# Nanobody substitutions against a Clostridiaceae sensor histidine kinase

The target is a sensor histidine kinase from Clostridiaceae, possibly a single domain of it.

Target sequence: MNIWKKRSVIKLDILGEKDEYLSIIKRRSNGLYKLVEVFYDLSKLEANEYKFNMEKIDINKEVREHILLFYNDFENKNINVEINLLNEEVFVEADKTALERVFTNLFQNTIKYSRGEFKISLEKTKHNVKIILINSIDELTEREVENLFDRFYMKDKTRSTSSSELGLTITKLLIEKMNGKIRAEIINGVLIFTIDYPILIV

Starting nanobody, numbered sequentially along the chain: QVQLVESGGGLVQPGGSLRLSCAASRSLSDFLIVGWYRQAPGKERESVASHVSGLRARYADSVKGRFTISRDNAKNTVYLQMNSLKPEDTAVYYCTTFERSERKQSWGQGTQVTVSS

Folding the sequences together gives this model.
Amino acid sequence: MNIWKKRSVIKLDILGEKDEYLSIIKRRSNGLYKLVEVFYDLSKLEANEYKFNMEKIDINKEVREHILLFYNDFENKNINVEINLLNEEVFVEADKTALERVFTNLFQNTIKYSRGEFKISLEKTKHNVKIILINSIDELTEREVENLFDRFYMKDKTRSTSSSELGLTITKLLIEKMNGKIRAEIINGVLIFTIDYPILIV
Amino acid sequence: QVQLVESGGGLVQPGGSLRLSCAASRSLSDFLIVGWYRQAPGKERESVASHVSGLRARYADSVKGRFTISRDNAKNTVYLQMNSLKPEDTAVYYCTTFERSERKQSWGQGTQVTVSS
Repeated sequence: MNIWKKRSVIKLDILGEKDEYLSIIKRRSNGLYKLVEVFYDLSKLEANEYKFNMEKIDINKEVREHILLFYNDFENKNINVEINLLNEEVFVEADKTALERVFTNLFQNTIKYSRGEFKISLEKTKHNVKIILINSIDELTEREVENLFDRFYMKDKTRSTSSSELGLTITKLLIEKMNGKIRAEIINGVLIFTIDYPILIV
Repeated sequence: QVQLVESGGGLVQPGGSLRLSCAASRSLSDFLIVGWYRQAPGKERESVASHVSGLRARYADSVKGRFTISRDNAKNTVYLQMNSLKPEDTAVYYCTTFERSERKQSWGQGTQVTVSS
């Protein structure tokens, strides 16, 4: 249950004829609350005050489960999804909530920007797992890709800010604070996100 | 080093067809992405087509439905079939690859395509 939706609904859900106004106020309040929450989390991450509950996580399972959570969203957008996961458990040390947030932000980016092709794969090296997200796209320059993780950078020149646009900045900070790396590349109209994450040894 | 050699360019009349070939010095399985760019005189280089293994091919809107990218793994060759050619398709066409492991992009020398009466 979303705690901010519950906070905004409790006191205003009294009169039937005001339901339309309450619905509008709730939607706008929820949007503003989300944006404030994103900025607050950014501040905590930059100040090194974000508290991580690090535990042993099967990253292969987590990615699979998160793809399932987004299955209907991908289908509704007619996004063809190719999934290449590992045939084995791969354990990392991570905060589960933080990982879920990372994948949610990346999948929301796919839903917003993909031209209908999305591939997610996991590859294992001796010490790391690579999580590779590939989107067909249009309308991003190499300079725009280089700035995807900048907290003040806007893809759209209209200079609008939304929680989804700041999500990549938070994603980068979360991954880095958990000792991983994330980068973005654009090659021939294809946007590639690569997460390199240490494997929990042995 | 990956070497890419394009061929099949030339002069063709509007409405005609050409097939460009790109022979790679290594197995096509080494590449995450294979594709084609073009550069017309006085214009910036633009992506024409690309293929990521396991996905459907991507095409620029200006060539969609007319161009088809394909592979011959036995010959380590990538193709661009170009049909219903227009004067606007006149450009130098470059084959490109992006290596899976090394994350390195390689380019061919280009082949000229001229669509003219």

All structures here are computer models, and every effect on binding is predicted from them rather than measured.

## The CDR2 side of the interface

The first mutant, L55->W in the nanobody's CDR2, is predicted to destabilize the complex greatly relative to the starting design. L55 lies against target strand residues E117 and K119, whose side chains offer aliphatic stems for packing. The tryptophan mutant cannot be placed reliably, so poor accommodation of the large ring is only an inference. The starting design remains the incumbent, the best design so far.

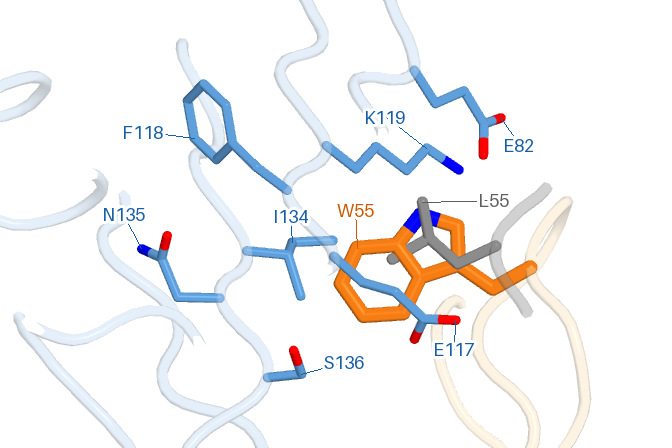
L55->W near target E117 and K119, with the old side chain gray, the new one orange and target residues blue. Here and below, any dashes link polar atoms that lie close in one sampled model; the text follows the consensus of the predictions, so the two can differ.

S50->L + R58->T + Q105->F is also computed to be highly unfavorable. In the incumbent's CDR2, S50 and R58 hydrogen-bond to the backbone of target N188, and R58 rests on target S136 and G189. In CDR3, Q105 touches target I187. Leucine has no hydroxyl and threonine lacks arginine's reach, but with no dependable pose, the loss cannot be assigned to any one substitution.

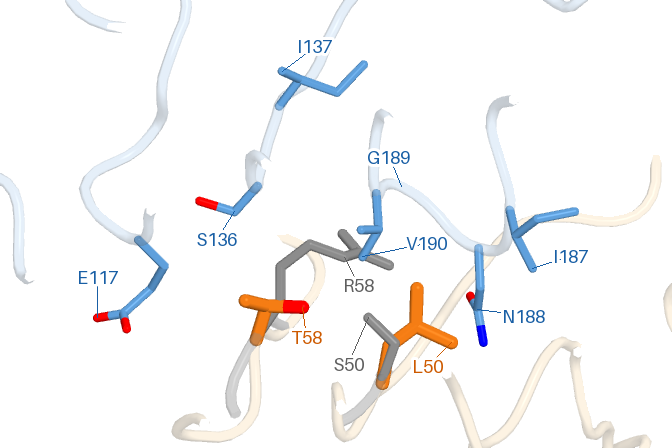
R58->T and S50->L near target S136, N188 and G189, with the mutant laid onto the earlier pose.

V52->I, again in CDR2, is predicted to destabilize the complex severely. V52 sits on a hydrophobic patch formed by target I134 and V190. Isoleucine keeps the chemistry and adds just one carbon, yet the binding geometry becomes uncertain. This suggests a snug site with little spare room.

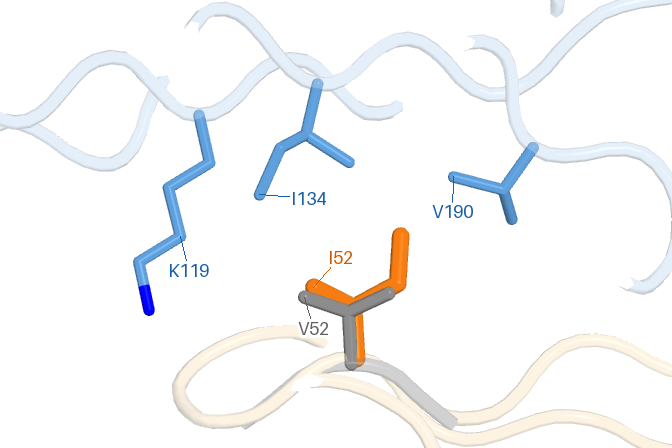
V52->I beside target K119, I134 and V190.

## CDR contacts along the target strands

In CDR3, F98->Y is computed to be favorable. The ring still packs on target I187 and I192, while the new hydroxyl hydrogen-bonds to target E185. Nearby, binder R100 gains packing on target I132, and binder R103 gains packing on target R183 but loses its hydrogen bond to T194. Tyrosine probably suits this spot because a hydrophobic surface borders an acidic group. This mutant becomes the incumbent.

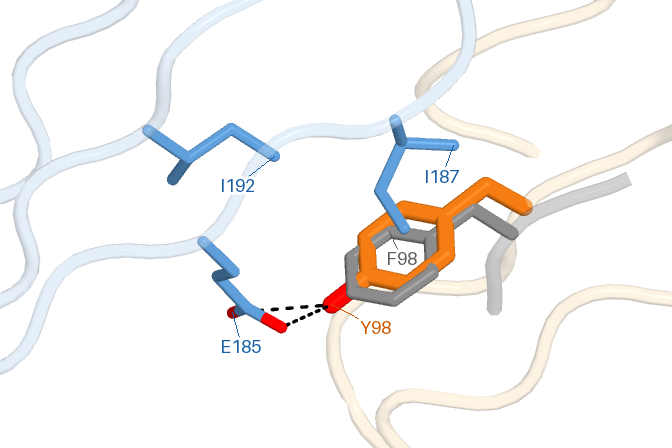
F98->Y with target E185, I187 and I192.

Repeated on this new background, L55->W is predicted to destabilize the complex greatly. This time a pose is available. Leucine contacts target E117, F118 and K119, and tryptophan extends the footprint to I134, N135 and S136. However, the nanobody shifts. Its V52 leaves target I134, and the backbone hydrogen bonds from its S53 to K119 and its R56 to E117 disappear. A new bond from binder R58 to the target I137 backbone does not make up the difference. The larger side chain seems to gain contacts at its neighbors' expense.

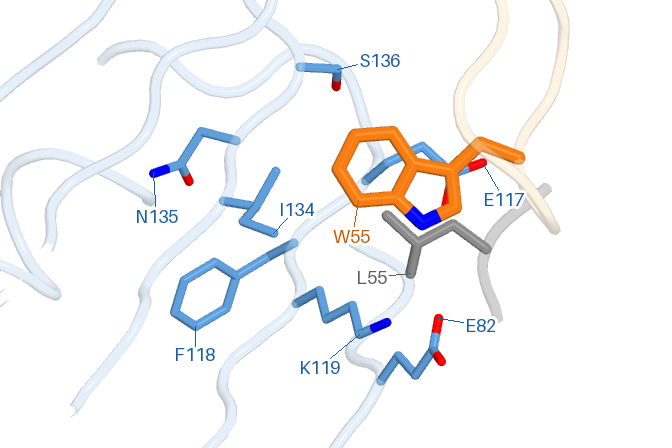
L55->W among target E117, F118, K119, I134, N135 and S136.

The CDR3 substitution R100->H is predicted to stabilize the complex. In the incumbent, arginine forms a salt bridge with target E123 and packs on I132. Histidine gives up the bridge, keeps I132, and both packs against and hydrogen-bonds to target T194. A compact polar ring may be worth more here than an exposed ion pair made by a flexible chain. The incumbent now carries Y98 and H100.

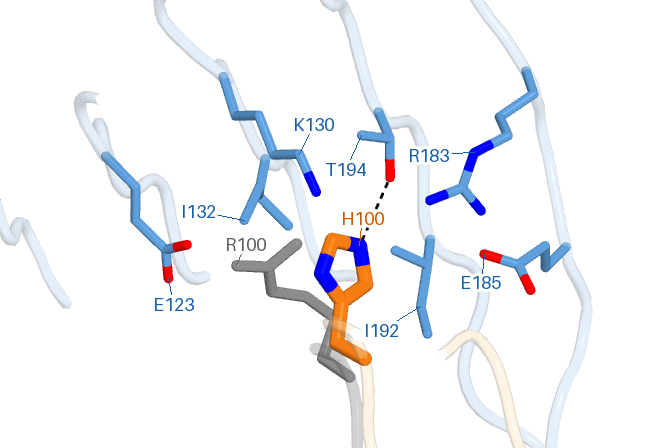
R100->H near target E123, I132 and T194.

L32->T + L55->P + Y59->R is computed to be unfavorable. In CDR1, L32 covers target I134 and I192, whereas threonine retains only I134. P55 abandons target E117 and K119 and merely grazes E82. Position 59, in CDR2, has no persistent contact with either side chain. Binder R56 also loses its salt bridge to target E117, although binder W36 gains a backbone hydrogen bond to N188 and V52 reaches K119. Thinner packing and the lost bridge are plausible causes, but the substitutions are not separated.

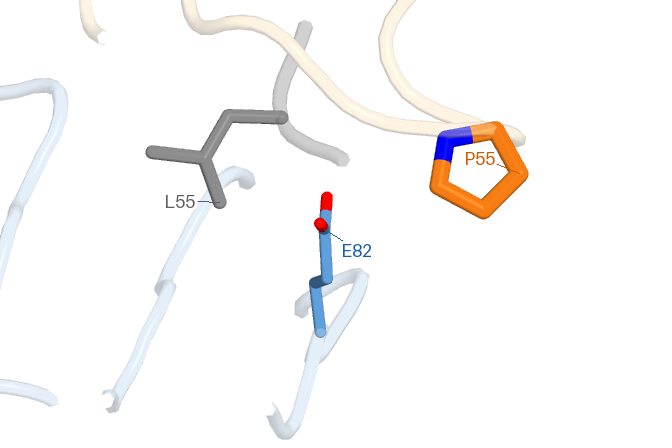
L55->P near target E82, with the old binder laid onto the new pose.

## Around the target's N188 loop

For G35->R in CDR1, the prediction is a large destabilization. G35 makes only glancing contact with target N188, which is surrounded by binder Y37, S47, A49 and S50. The mutant has no trustworthy pose. Glycine may be leaving space that a long, charged side chain would crowd.

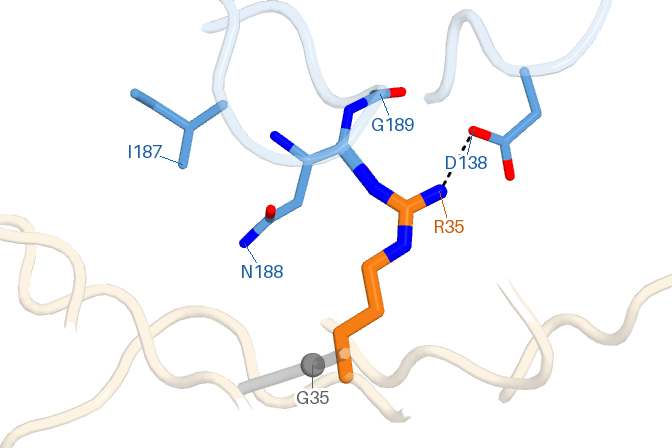
G35->R near target I187, N188 and G189.

Although it preserves the charge, R58->K is computed to be unfavorable. Arginine packs on target S136 and G189 and bonds to the N188 backbone. Lysine instead bonds to the backbones of target I137 and G189 and forms a salt bridge with D138. Binder Y37 and Q105 gain hydrogen bonds to N188, but framework S47 loses its hold on that residue, and framework D61 loses its salt bridge to target R115. These framework losses may outweigh the new interactions.

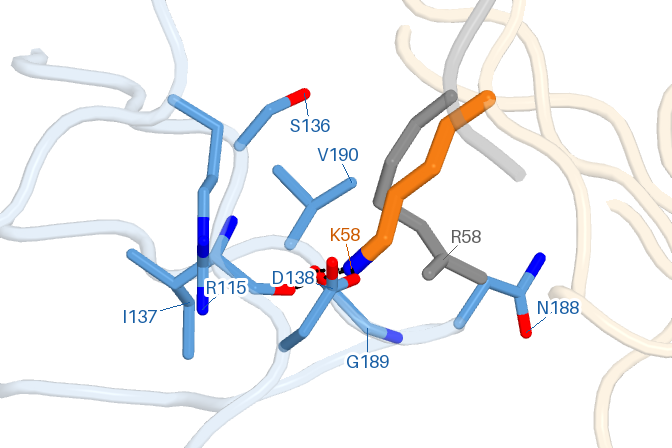
R58->K among target S136, I137, D138, N188 and G189.

A large destabilization is predicted for I33->Y in CDR1. Isoleucine packs on target I187 and V190, while tyrosine keeps I187 and trades V190 for N188. Binder Y37 and S50 both lose their hydrogen bonds to the N188 backbone, and Y37 loses its packing there, though S50 finds another bond to that residue. The bulky ring apparently intrudes on the arrangement holding the loop.

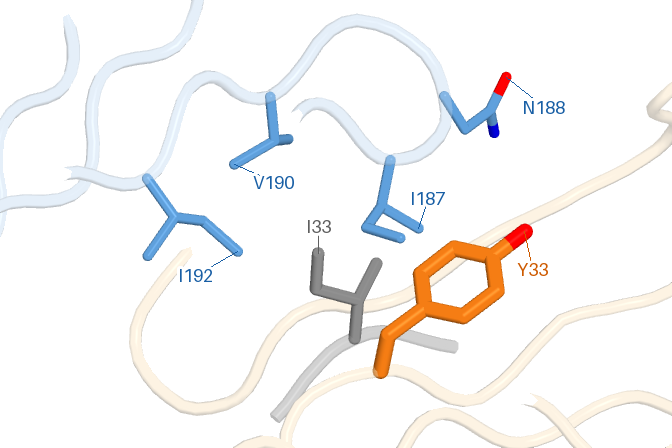
I33->Y beside target I187, N188 and V190.

G35->S + L55->G + R58->F is computed to be very unfavorable. S35 packs on and hydrogen-bonds to target N188, but G55 gives up leucine's packing and only brushes target E82 and K119. F58 lies on target E117, S136 and V190 without arginine's bond to the N188 backbone. Binder Y37 also loses its bond to that backbone and S47 disengages, even as Y37 and Q105 make other bonds to N188. As with lysine at 58, a rearranged hold on N188 accompanies the loss, though any of these substitutions could contribute.

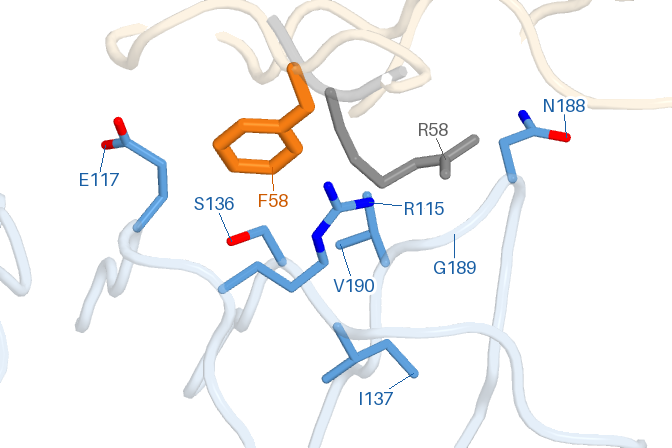
R58->F near target E117, S136, N188 and V190.

S53->P + A57->P + R58->N, all in CDR2, is predicted to stabilize the complex. P53 preserves the backbone hydrogen bond to target K119, and position 57 still makes no lasting contact. N58 gives up the bond to the N188 backbone but keeps packing on target S136 and hydrogen-bonds to R115 and the backbones of I137 and G189. Lysine reaches those backbones too, so these bonds alone are unlikely to explain the gain. A neutral amide may sit better beside the positive R115, and the prolines may stiffen the loop, but neither effect is isolated. All three substitutions pass into the new incumbent.

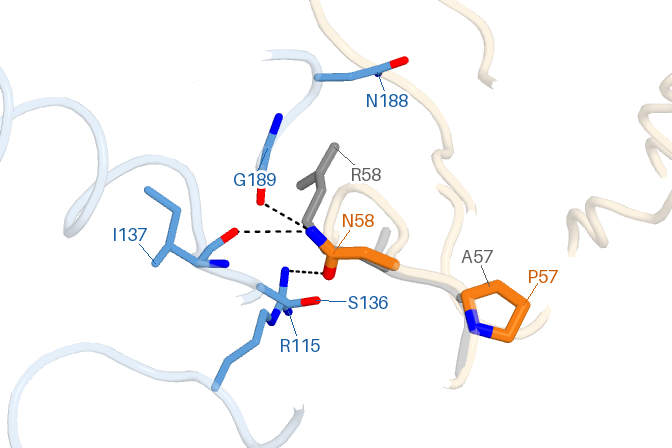
R58->N and A57->P with target R115, S136, I137 and G189.

G35->A + L55->K + R56->K is predicted to destabilize the complex greatly. In the incumbent, G35 lies close to target N188, L55 packs on target E117 and K119, and R56 engages E117 through packing, a backbone hydrogen bond and a salt bridge. No convincing pose emerges for the mutant. Crowding near N188, a new positive charge beside K119 and altered pairing with E117 are all possible explanations.

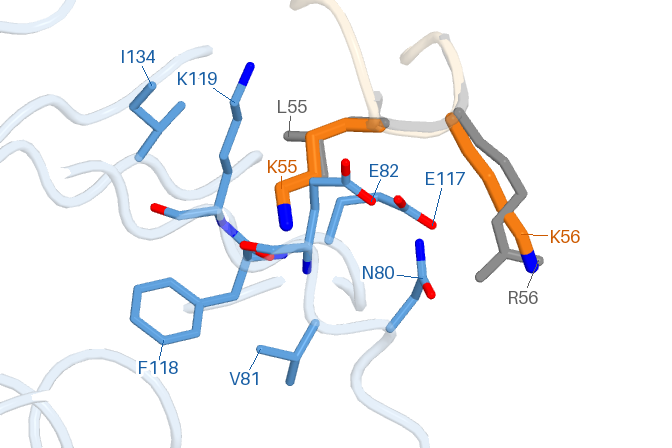
L55->K and R56->K near target E82, E117 and K119, with the mutant laid onto the earlier pose.

## The periphery of CDR3

E102->K is computed to be essentially neutral. Neither side chain makes sustained contact with the target, which probably explains why even a charge reversal matters so little. The incumbent keeps E102.

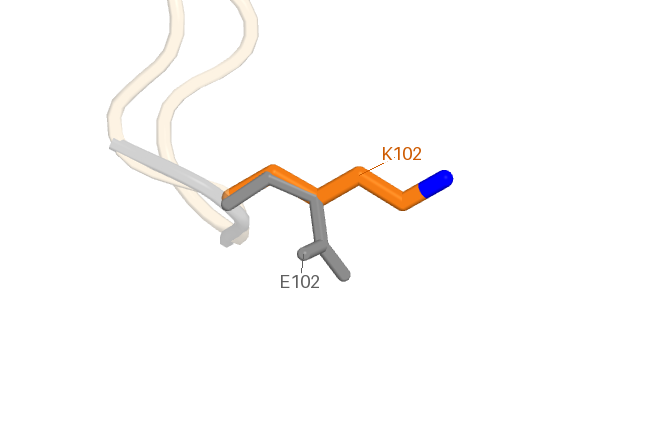
E102->K, with no target residue close enough to draw.

E99->D likewise leaves predicted stability about unchanged. Position 99 lies between the contacting Y98 and H100, but neither acid engages the target. The incumbent keeps E99.

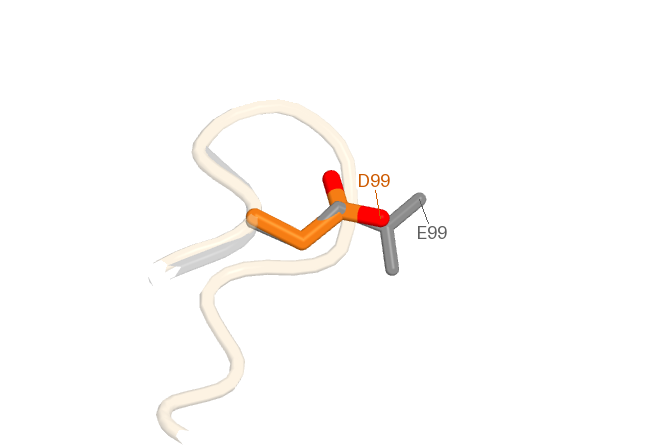
E99->D, with no target residue near enough to show.

## The complete interface

The best design overall carries S53->P + A57->P + R58->N + F98->Y + R100->H. It is computed to be far more favorable than the starting nanobody, and its interface is modelled with confidence.

Final sequence: QVQLVESGGGLVQPGGSLRLSCAASRSLSDFLIVGWYRQAPGKERESVASHVPGLRPNYADSVKGRFTISRDNAKNTVYLQMNSLKPEDTAVYYCTTYEHSERKQSWGQGTQVTVSS

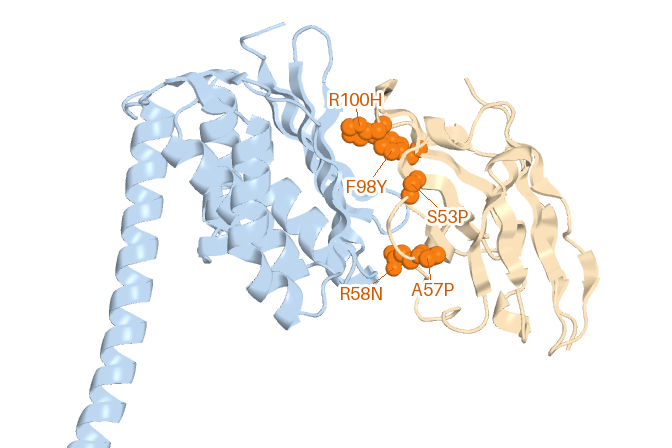
The final complex, with the target pale blue, the binder pale orange and side chains that differ from the start as orange spheres.

The predictions favor a binder that covers the target's hydrophobic strand residues I134, I187, V190 and I192 with well-fitted aliphatic side chains: L32, I33 and V52. At the polar margin of this patch, they favor CDR3 rings that both pack and hydrogen-bond, with Y98 reaching target E185 and H100 reaching T194.

For the target's N188 loop, the preferred arrangement is an intact set of hydrogen bonds from binder Y37, S47, A49 and S50, with glycine at 35. Along target E117 and K119, it is L55 for packing and R56 for a salt bridge, supported by backbone hydrogen bonds. Near target R115, the models favor framework D61 and a neutral N58, the latter tested only together with P53 and P57.

The predictions argue against extra bulk at binder positions 33, 35, 52 and 55, against lysine at 58, and against new contacts that displace the existing hold on N188 or E117. The substitutions tried at 99 and 102 make little computed difference.